Tuning a minibinder against Proteus mirabilis PMI2039

The starting design is a 69-residue minibinder that rests its second and third helices against the target, the UPF0231 protein PMI2039 from Proteus mirabilis. All structures here are predicted, and every change in binding is a computational model's judgment of those structures rather than a measurement.

Starting design: SLKEAIKEEYLEIAREYVKELREAKKQGDKEERKALKKIYRVASDFLKAMRGDKKIQDKFLKRLFKLVQ

Target: MDYEFQRDLTGGILARFSMDHEAIGYWLNDEIQGDISLIDQILTEMDEVKGSEKQWQLIGKEYSLSIDDEEIMVRANTLHFETDDLEEGMSYYDNESIAFCGLDDFATMLQKYRLFILENRRS

A model of the two together, with the target as the first chain:
Amino acid sequence: MDYEFQRDLTGGILARFSMDHEAIGYWLNDEIQGDISLIDQILTEMDEVKGSEKQWQLIGKEYSLSIDDEEIMVRANTLHFETDDLEEGMSYYDNESIAFCGLDDFATMLQKYRLFILENRRS
Amino acid sequence: SLKEAIKEEYLEIAREYVKELREAKKQGDKEERKALKKIYRVASDFLKAMRGDKKIQDKFLKRLFKLVQ
């Protein structure tokens, strides 16, 4: 999993992820948006889930994060199998609607994202 | 075609996971979420394998949604 972070012209943060992990970048950009408190909460929840039977999730507006002791999953909220309208469901789904990542790699990414935010905050 | 054959292989795997989901729904939310994750994973793997081919991705998802119903 390869990724990079940059500031845009407005000072906002943009994350870009390599092929197969695009959904994680969209989740960071749309749901997290550099919120340090939320990042720290997620890292704490990951530590509590690791090596346990616990599960944790964060349901966002457009993307949801799910964590268990094996991995994380980021999924577009429109990708769910409980819909009664197959045609509506089909229009929102592609290879960029879902991504999986190991716990250690995801935590490392979040720590680097956190560092980027703090080092470049309004400078 | 090769892509259609791959699609049918993934749908066969999905059928087994749907059976697991139906049993997991009887056991509780935790088991249901674990079973659903397997279905999401097979969907993710197929969508990645068929990157750039929206038509076959849509065919697969349509069949998969029907299986889960």

Target residues are always labelled as such, and all other residues and all mutations belong to the binder. On helix 2, K37 and R41 form salt bridges with an acidic patch around target E71, while Y40 lies against target M73, R75, L79, H80, F81 and I98. In the following loop, R51 pairs with target D20 and E22. Helix 3 brings L64, F65 and V68 against target F81, and the terminal Q69 hydrogen-bonds to the nearby target backbone. Each mutant is made from the current lead, the best design so far, which at first is this one.

1. Problem: What does shortening the last side chain with Q69N do? Solution: It is predicted to be neutral and is not kept. Glutamine hydrogen-bonds to the backbone of target F81 and T83. Asparagine retains the bond to target F81 and leans on target L86, which may offset the lost bond.

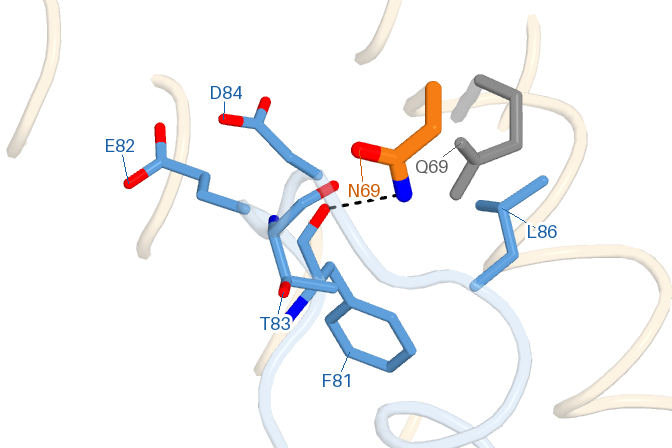
Q69N near target F81, T83 and L86, with the old side chain gray, the new one orange and target residues blue. These views use one predicted model apiece and draw its polar contacts as dashes; the text follows the consensus of the predictions, so the two can differ.

2. Problem: How does Q57R, in helix 3, affect the complex? Solution: Computed binding goes up, and this mutant becomes the current lead. Glutamine only grazes target D94 and N95, whereas arginine forms a salt bridge with target E96, as R51 now does too. A long, positive side chain plausibly suits this acidic loop, even though L47 loses its contacts there.

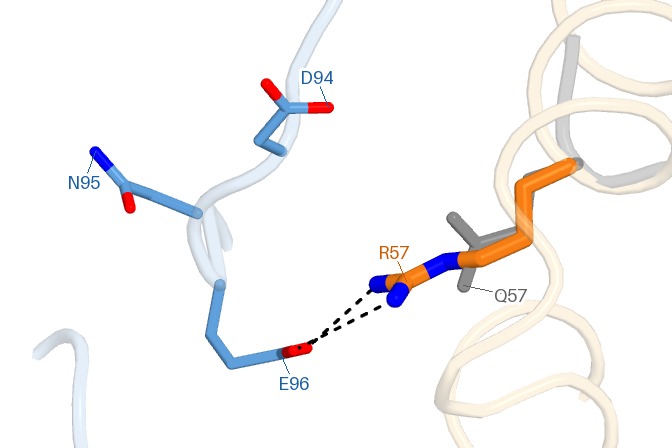
Q57R beside target D94, N95 and E96.

3. Problem: What comes of combining I6T, Q27M, L36V and R57Q? Solution: Computed binding holds about level, so the current lead stays. Positions 6 and 27, in helix 1, make no lasting target contact. Both salt bridges to target E96 disappear, but V36 meets target F81 more fully than leucine does, and K34 pairs with target D69 and E70. These gains and losses may cancel.

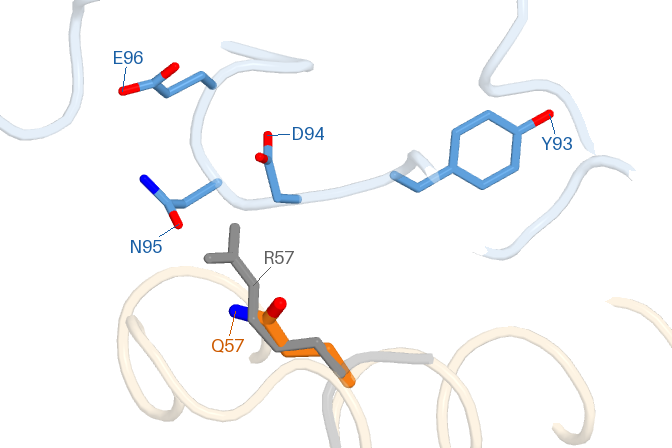
R57Q with target Y93, D94, N95 and E96.

4. Problem: Do K19A, D58K, F65Y and Q69N together alter binding? Solution: The set is predicted to be neutral and is left behind. Neither A19 nor K58 engages the target. Y65 stays on target F81 but trades its other partners for target E87 and E88, while N69 touches target T83 without glutamine's hydrogen bond. The end of helix 3 seems to exchange contacts for others of similar worth.

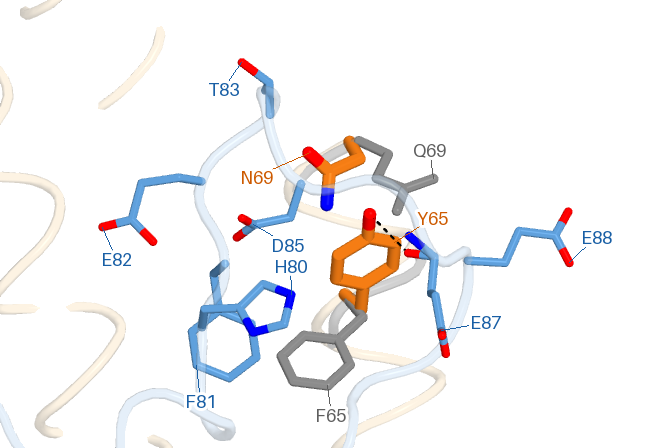
F65Y and Q69N among target F81, T83, E87 and E88.

5. Problem: How does helix 3 respond to D58K, L67M and V68M? Solution: They are predicted to destabilize the complex and are dropped. The binder shifts, with K58 reaching target F81, Y92 and the backbone of target T83. Neither methionine finds a steady partner, and positions 39 and 68 both leave target F81. That rearrangement may be the cost, though no single mutation can be blamed.

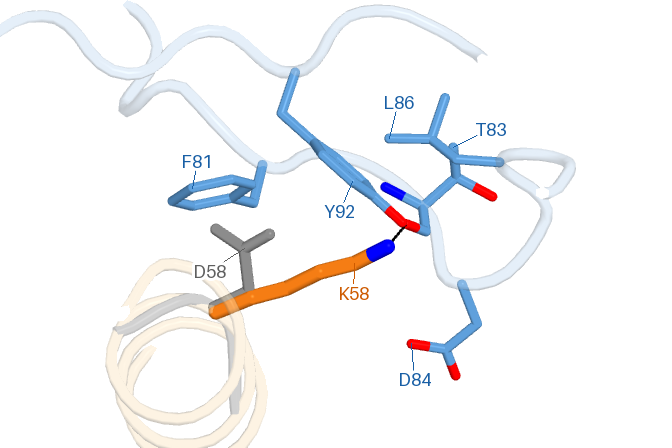
D58K near target F81, T83 and Y92, with the earlier binder superimposed on the new pose.

6. Problem: What follows from Y40T, K48Q and K54N? Solution: Computed binding goes down sharply, and the current lead stands. The mutant cannot be placed reliably on the target, so only the old contacts are informative: Y40 spreads across target M73, R75, L79, F81 and I98, K48 touches target D20, and K54 hydrogen-bonds to target S91. Threonine probably cannot cover the ring's footprint, but the lost lysines may matter too.

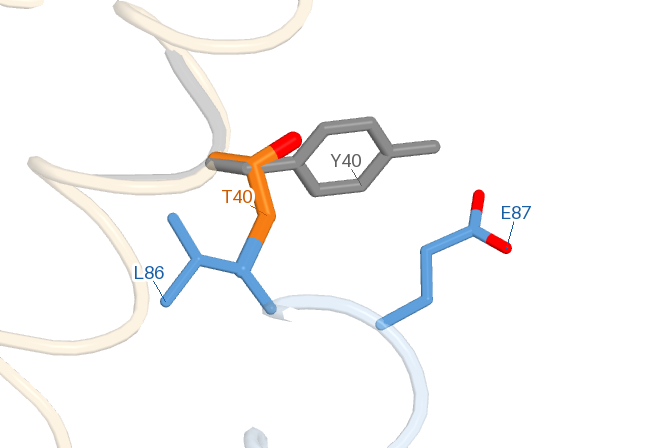
Y40T with target L86 and E87, the earlier binder overlaid on the new pose.

7. Problem: What does F65Y do on its own? Solution: It is computed to be unfavorable and is not adopted. Tyrosine keeps phenylalanine's contacts with target L79, F81, L86 and Y92, and adds hydrogen bonds to the backbone of target T78, L79 and H80. Meanwhile, R57 loses its bridge to target E96 and S44 leaves target F100. The local contacts do not explain the decline, though these distant losses might.

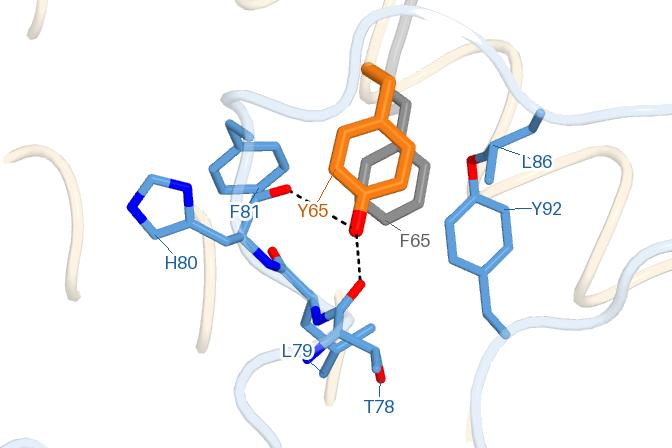
F65Y amid target T78, L79, H80, F81, L86 and Y92.

8. Problem: How do the aliphatic replacements Y40I, S44V, F65V and V68L fare? Solution: They are predicted to be strongly deleterious and are discarded. No trustworthy binding arrangement emerges. In the current lead, Y40, F65 and V68 all meet target F81, and S44 sits against target I98 and F100. Removing both rings while enlarging position 44 may spoil the fit, suggesting that hydrophobicity cannot substitute for shape.

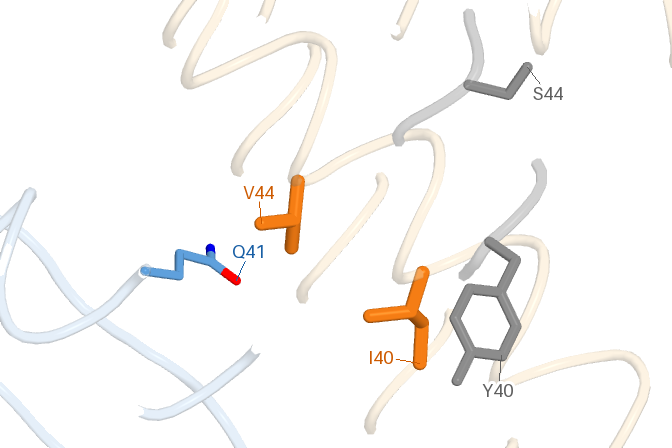
Y40I and S44V with target Q41, the earlier binder superimposed on the new pose.

9. Problem: What is the effect of V68M alone? Solution: Computed binding is essentially unchanged, and valine stays. Methionine gives up valine's contact with target F81 and the binder shifts, bringing K54 to target Y92 and L61 to target H80. The valine contact appears dispensable, so V68M alone does not account for mutant 5.

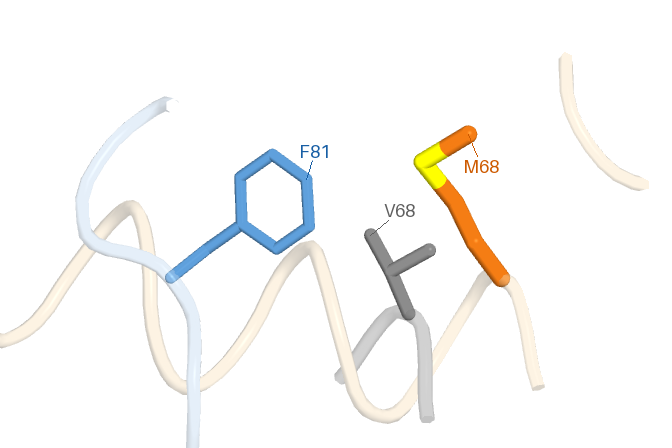
V68M and target F81.

10. Problem: What happens when Q69Y puts a ring at the terminus? Solution: It is predicted to diminish binding and is set aside. Where glutamine bonds to the backbone of target T83, tyrosine also bonds to target D84 and lies against target E82 and L86. F65 loses target L86, hinting that the rings compete, but the added contacts otherwise leave the result unexplained.

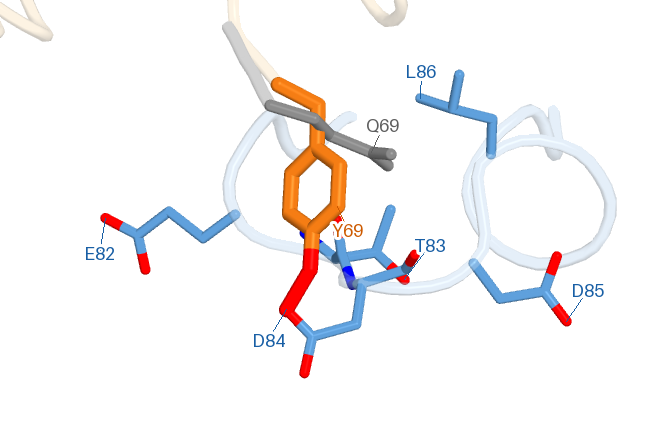
Q69Y alongside target E82, T83, D84 and L86.

11. Problem: Where do K7M, S44A and Q69N take the design? Solution: They are predicted to boost binding, and all three enter the current lead. Position 7 remains off the interface, and the backbone bond from position 69 moves from target T83 to target F81. A44 touches target I98 and F100 just as serine does. A methyl group may suit that nonpolar surface better than a hydroxyl, but S44A is not tested alone.

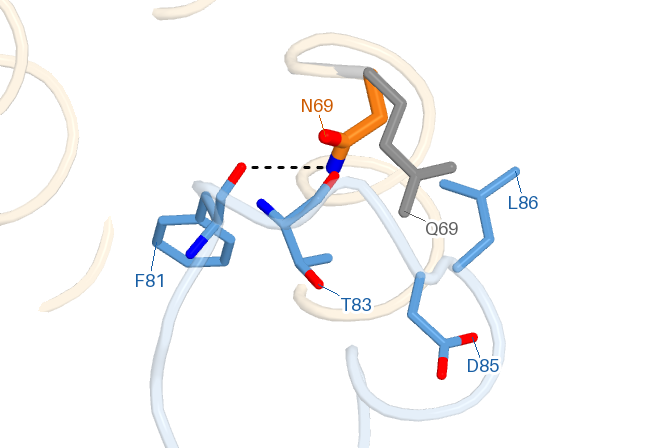
Q69N with target F81, T83, D85 and L86.

12. Problem: What do L2N, Y17R, D58E and F65Y yield together? Solution: The mutant is predicted to be slightly beneficial and becomes the current lead. N2 and R17 have no steady target partners, and E58 only brushes target M90. Y65 keeps the ring's contacts with target F81, L86 and M90 but leaves target T83. The contacts offer no clear cause, and given mutant 7, tyrosine's value may depend on its surroundings.

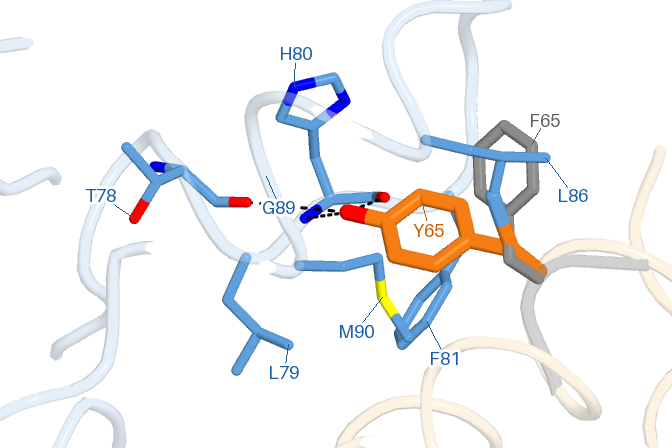
F65Y near target L79, F81, L86 and M90.

13. Problem: How does a mutant with I39L, L47M, K62V and Y65F compare? Solution: Computed binding goes down, so none is retained. L39 still meets target F81, V62 settles on target M90, and F65 adds target T83 and G89, while M47 loses leucine's faint touch on target S97 and I98. Elsewhere, R51 loses its bridge to target D20 and L61 leaves target M90, which may outweigh the new packing.

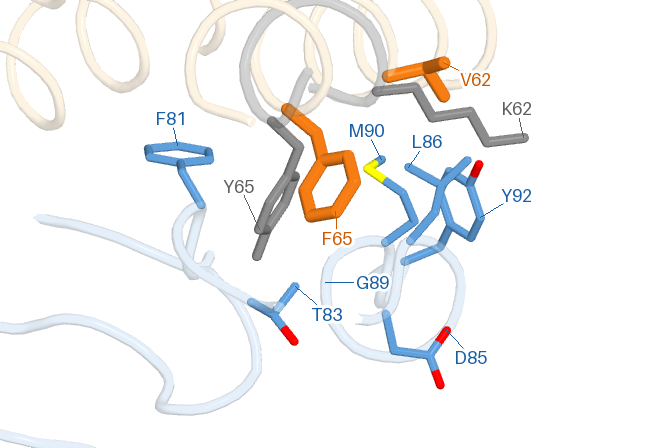
Y65F and K62V with target F81, T83, L86, G89 and M90.

14. Problem: Does restoring the terminal glutamine with N69Q matter? Solution: The reversal is predicted to be neutral, and asparagine remains. Glutamine loses the backbone bond to target F81 and merely skims that residue and target T83 and L86. As in mutant 1, the two amides seem interchangeable, which argues against Q69N alone driving the gain in mutant 11.

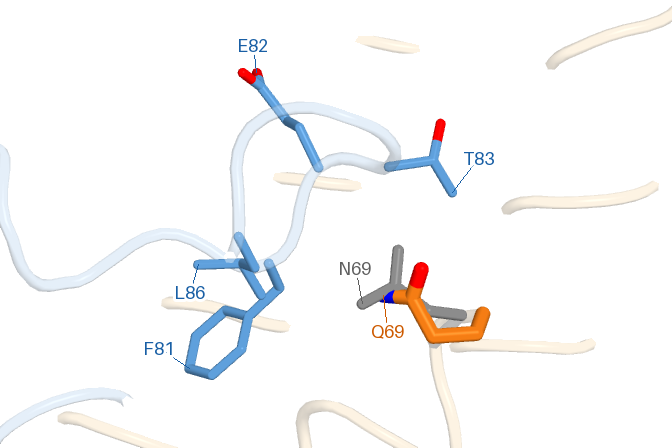
N69Q beside target F81, E82, T83 and L86.

15. Problem: What results from E9A, D29E and the charge reversal E32K? Solution: Computed binding hardly moves, and the current lead is unchanged. Positions 9 and 29 stay out of contact. K32 gains a salt bridge to target E82, while K30 and R33 lose interactions with target Q55. The new pair may simply balance those losses, or add little because water competes for it.

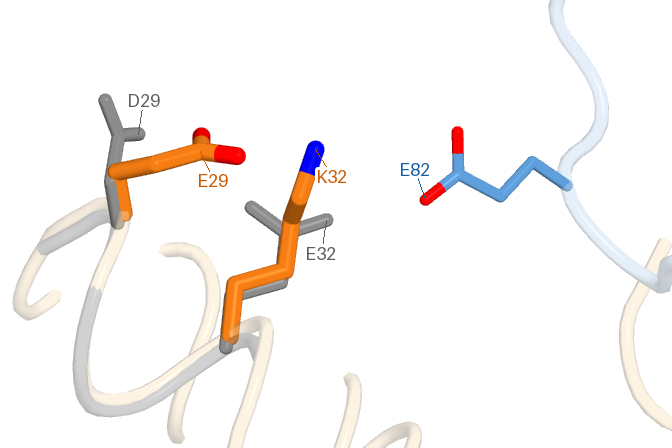
E32K and D29E with target E82.

16. Problem: What if R57Q, Y65F and N69Q restore three starting residues at once? Solution: The combination is computed to be unfavorable and is not carried forward. F65 adds target L79 and H80, and Q69 adds a backbone bond to target T83. Q57 contacts target D94 and N95, but neither it nor R51 bridges to target E96. Losing that pairing may contribute, although mutant 3 tolerates the same loss.

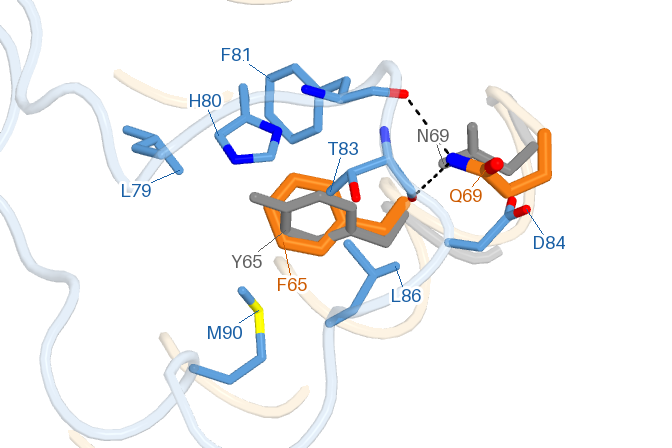
Y65F and N69Q among target L79, H80, F81, T83, L86 and M90.

17. Problem: How does K34H, in helix 2, play out? Solution: It is predicted to be neutral, so lysine stays. The salt bridge to target D69 gives way to glancing contacts with target Q55, D68 and E70. Either that bridge is worth little, or a new one between K30 and target E53 compensates.

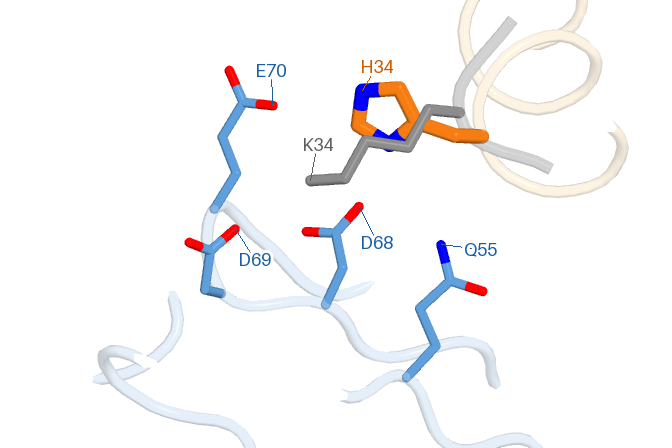
K34H near target Q55, D68, D69 and E70.

18. Problem: What does K59R, in helix 3, change? Solution: Computed binding stays about the same, and the mutation is not taken up. Neither side chain holds a contact with the target and the charge is preserved, which probably explains the indifference despite some reshuffling elsewhere.

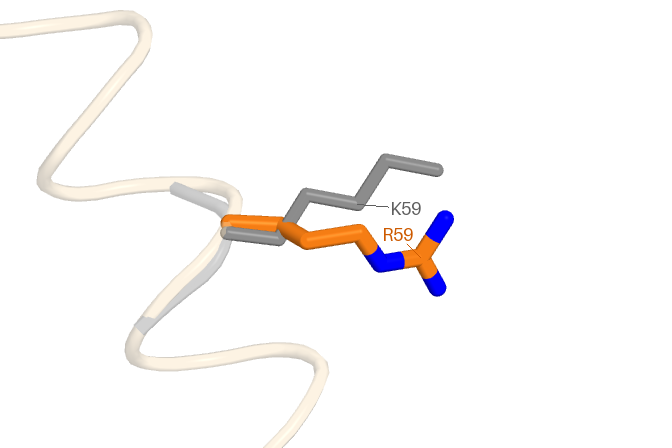
K59R, with no target residue near enough to be drawn.

19. Problem: How do R57Q, Y65R and N69Q act together? Solution: They are predicted to neither stabilize nor destabilize the complex appreciably, leaving the current lead in place. The bridges to target E96 vanish, while Q57 hydrogen-bonds to target Y92 and Q69 to target D84. R65 still lies on target F81, pairs with target E88 and bonds to target Y93. Only position 65 differs from mutant 16, so arginine appears to serve better than phenylalanine here, perhaps by combining packing with charge pairing.

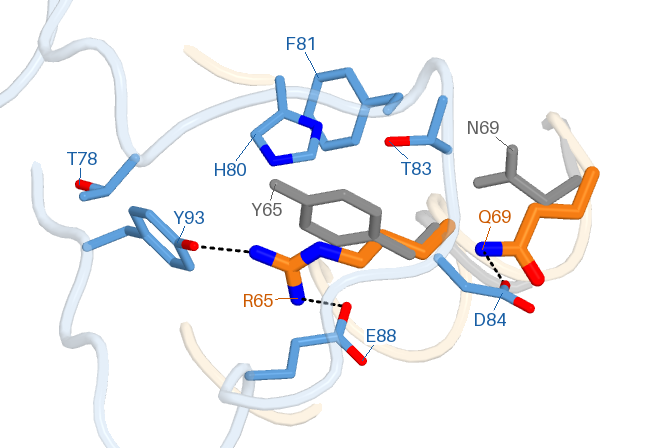
Y65R and N69Q with target F81, D84, E88 and Y93.

The best design overall is mutant 12, which carries L2N, K7M, Y17R, S44A, Q57R, D58E, F65Y and Q69N. Its computed binding is far better than the starting design's, and its interface is predicted with confidence.

Final design: SNKEAIMEEYLEIARERVKELREAKKQGDKEERKALKKIYRVAADFLKAMRGDKKIREKFLKRLYKLVN

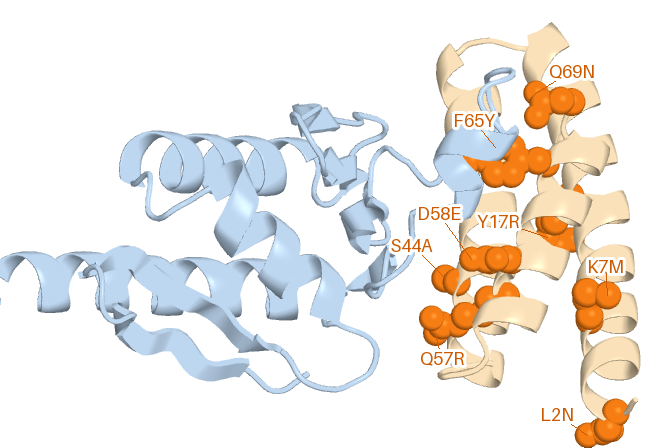
The final complex, with the target pale blue, the binder pale orange and side chains that differ from the start as orange spheres.

The predictions favor a binder with a closely fitted nonpolar center. Y40 spans the target surface from M73 to I98, and joins I39, A43, L61, L64, Y65 and V68 around target F81. A small side chain at position 44, alanine in the best design, faces target I98 and F100. Position 65 appears to need a large side chain that reaches target F81, with the choice among phenylalanine, tyrosine and arginine depending on the rest of the sequence. Either amide serves at position 69.

Around that center, the predictions favor positive side chains facing the target's acids: K37 and R41 at target E71, K48 and R51 at target D20, and R51 and R57 at target E96. Q57R is the only mutation predicted to be beneficial on its own, although some combinations absorb its loss. Charge at positions 32 and 34 seems to matter less.

The predictions disfavor tyrosine at position 69 and, most strongly, the combinations that replace Y40 with a smaller residue while altering other interface positions. Extra contacts at one site are a poor guide by themselves, because computed binding can go down when the rest of the interface rearranges around them.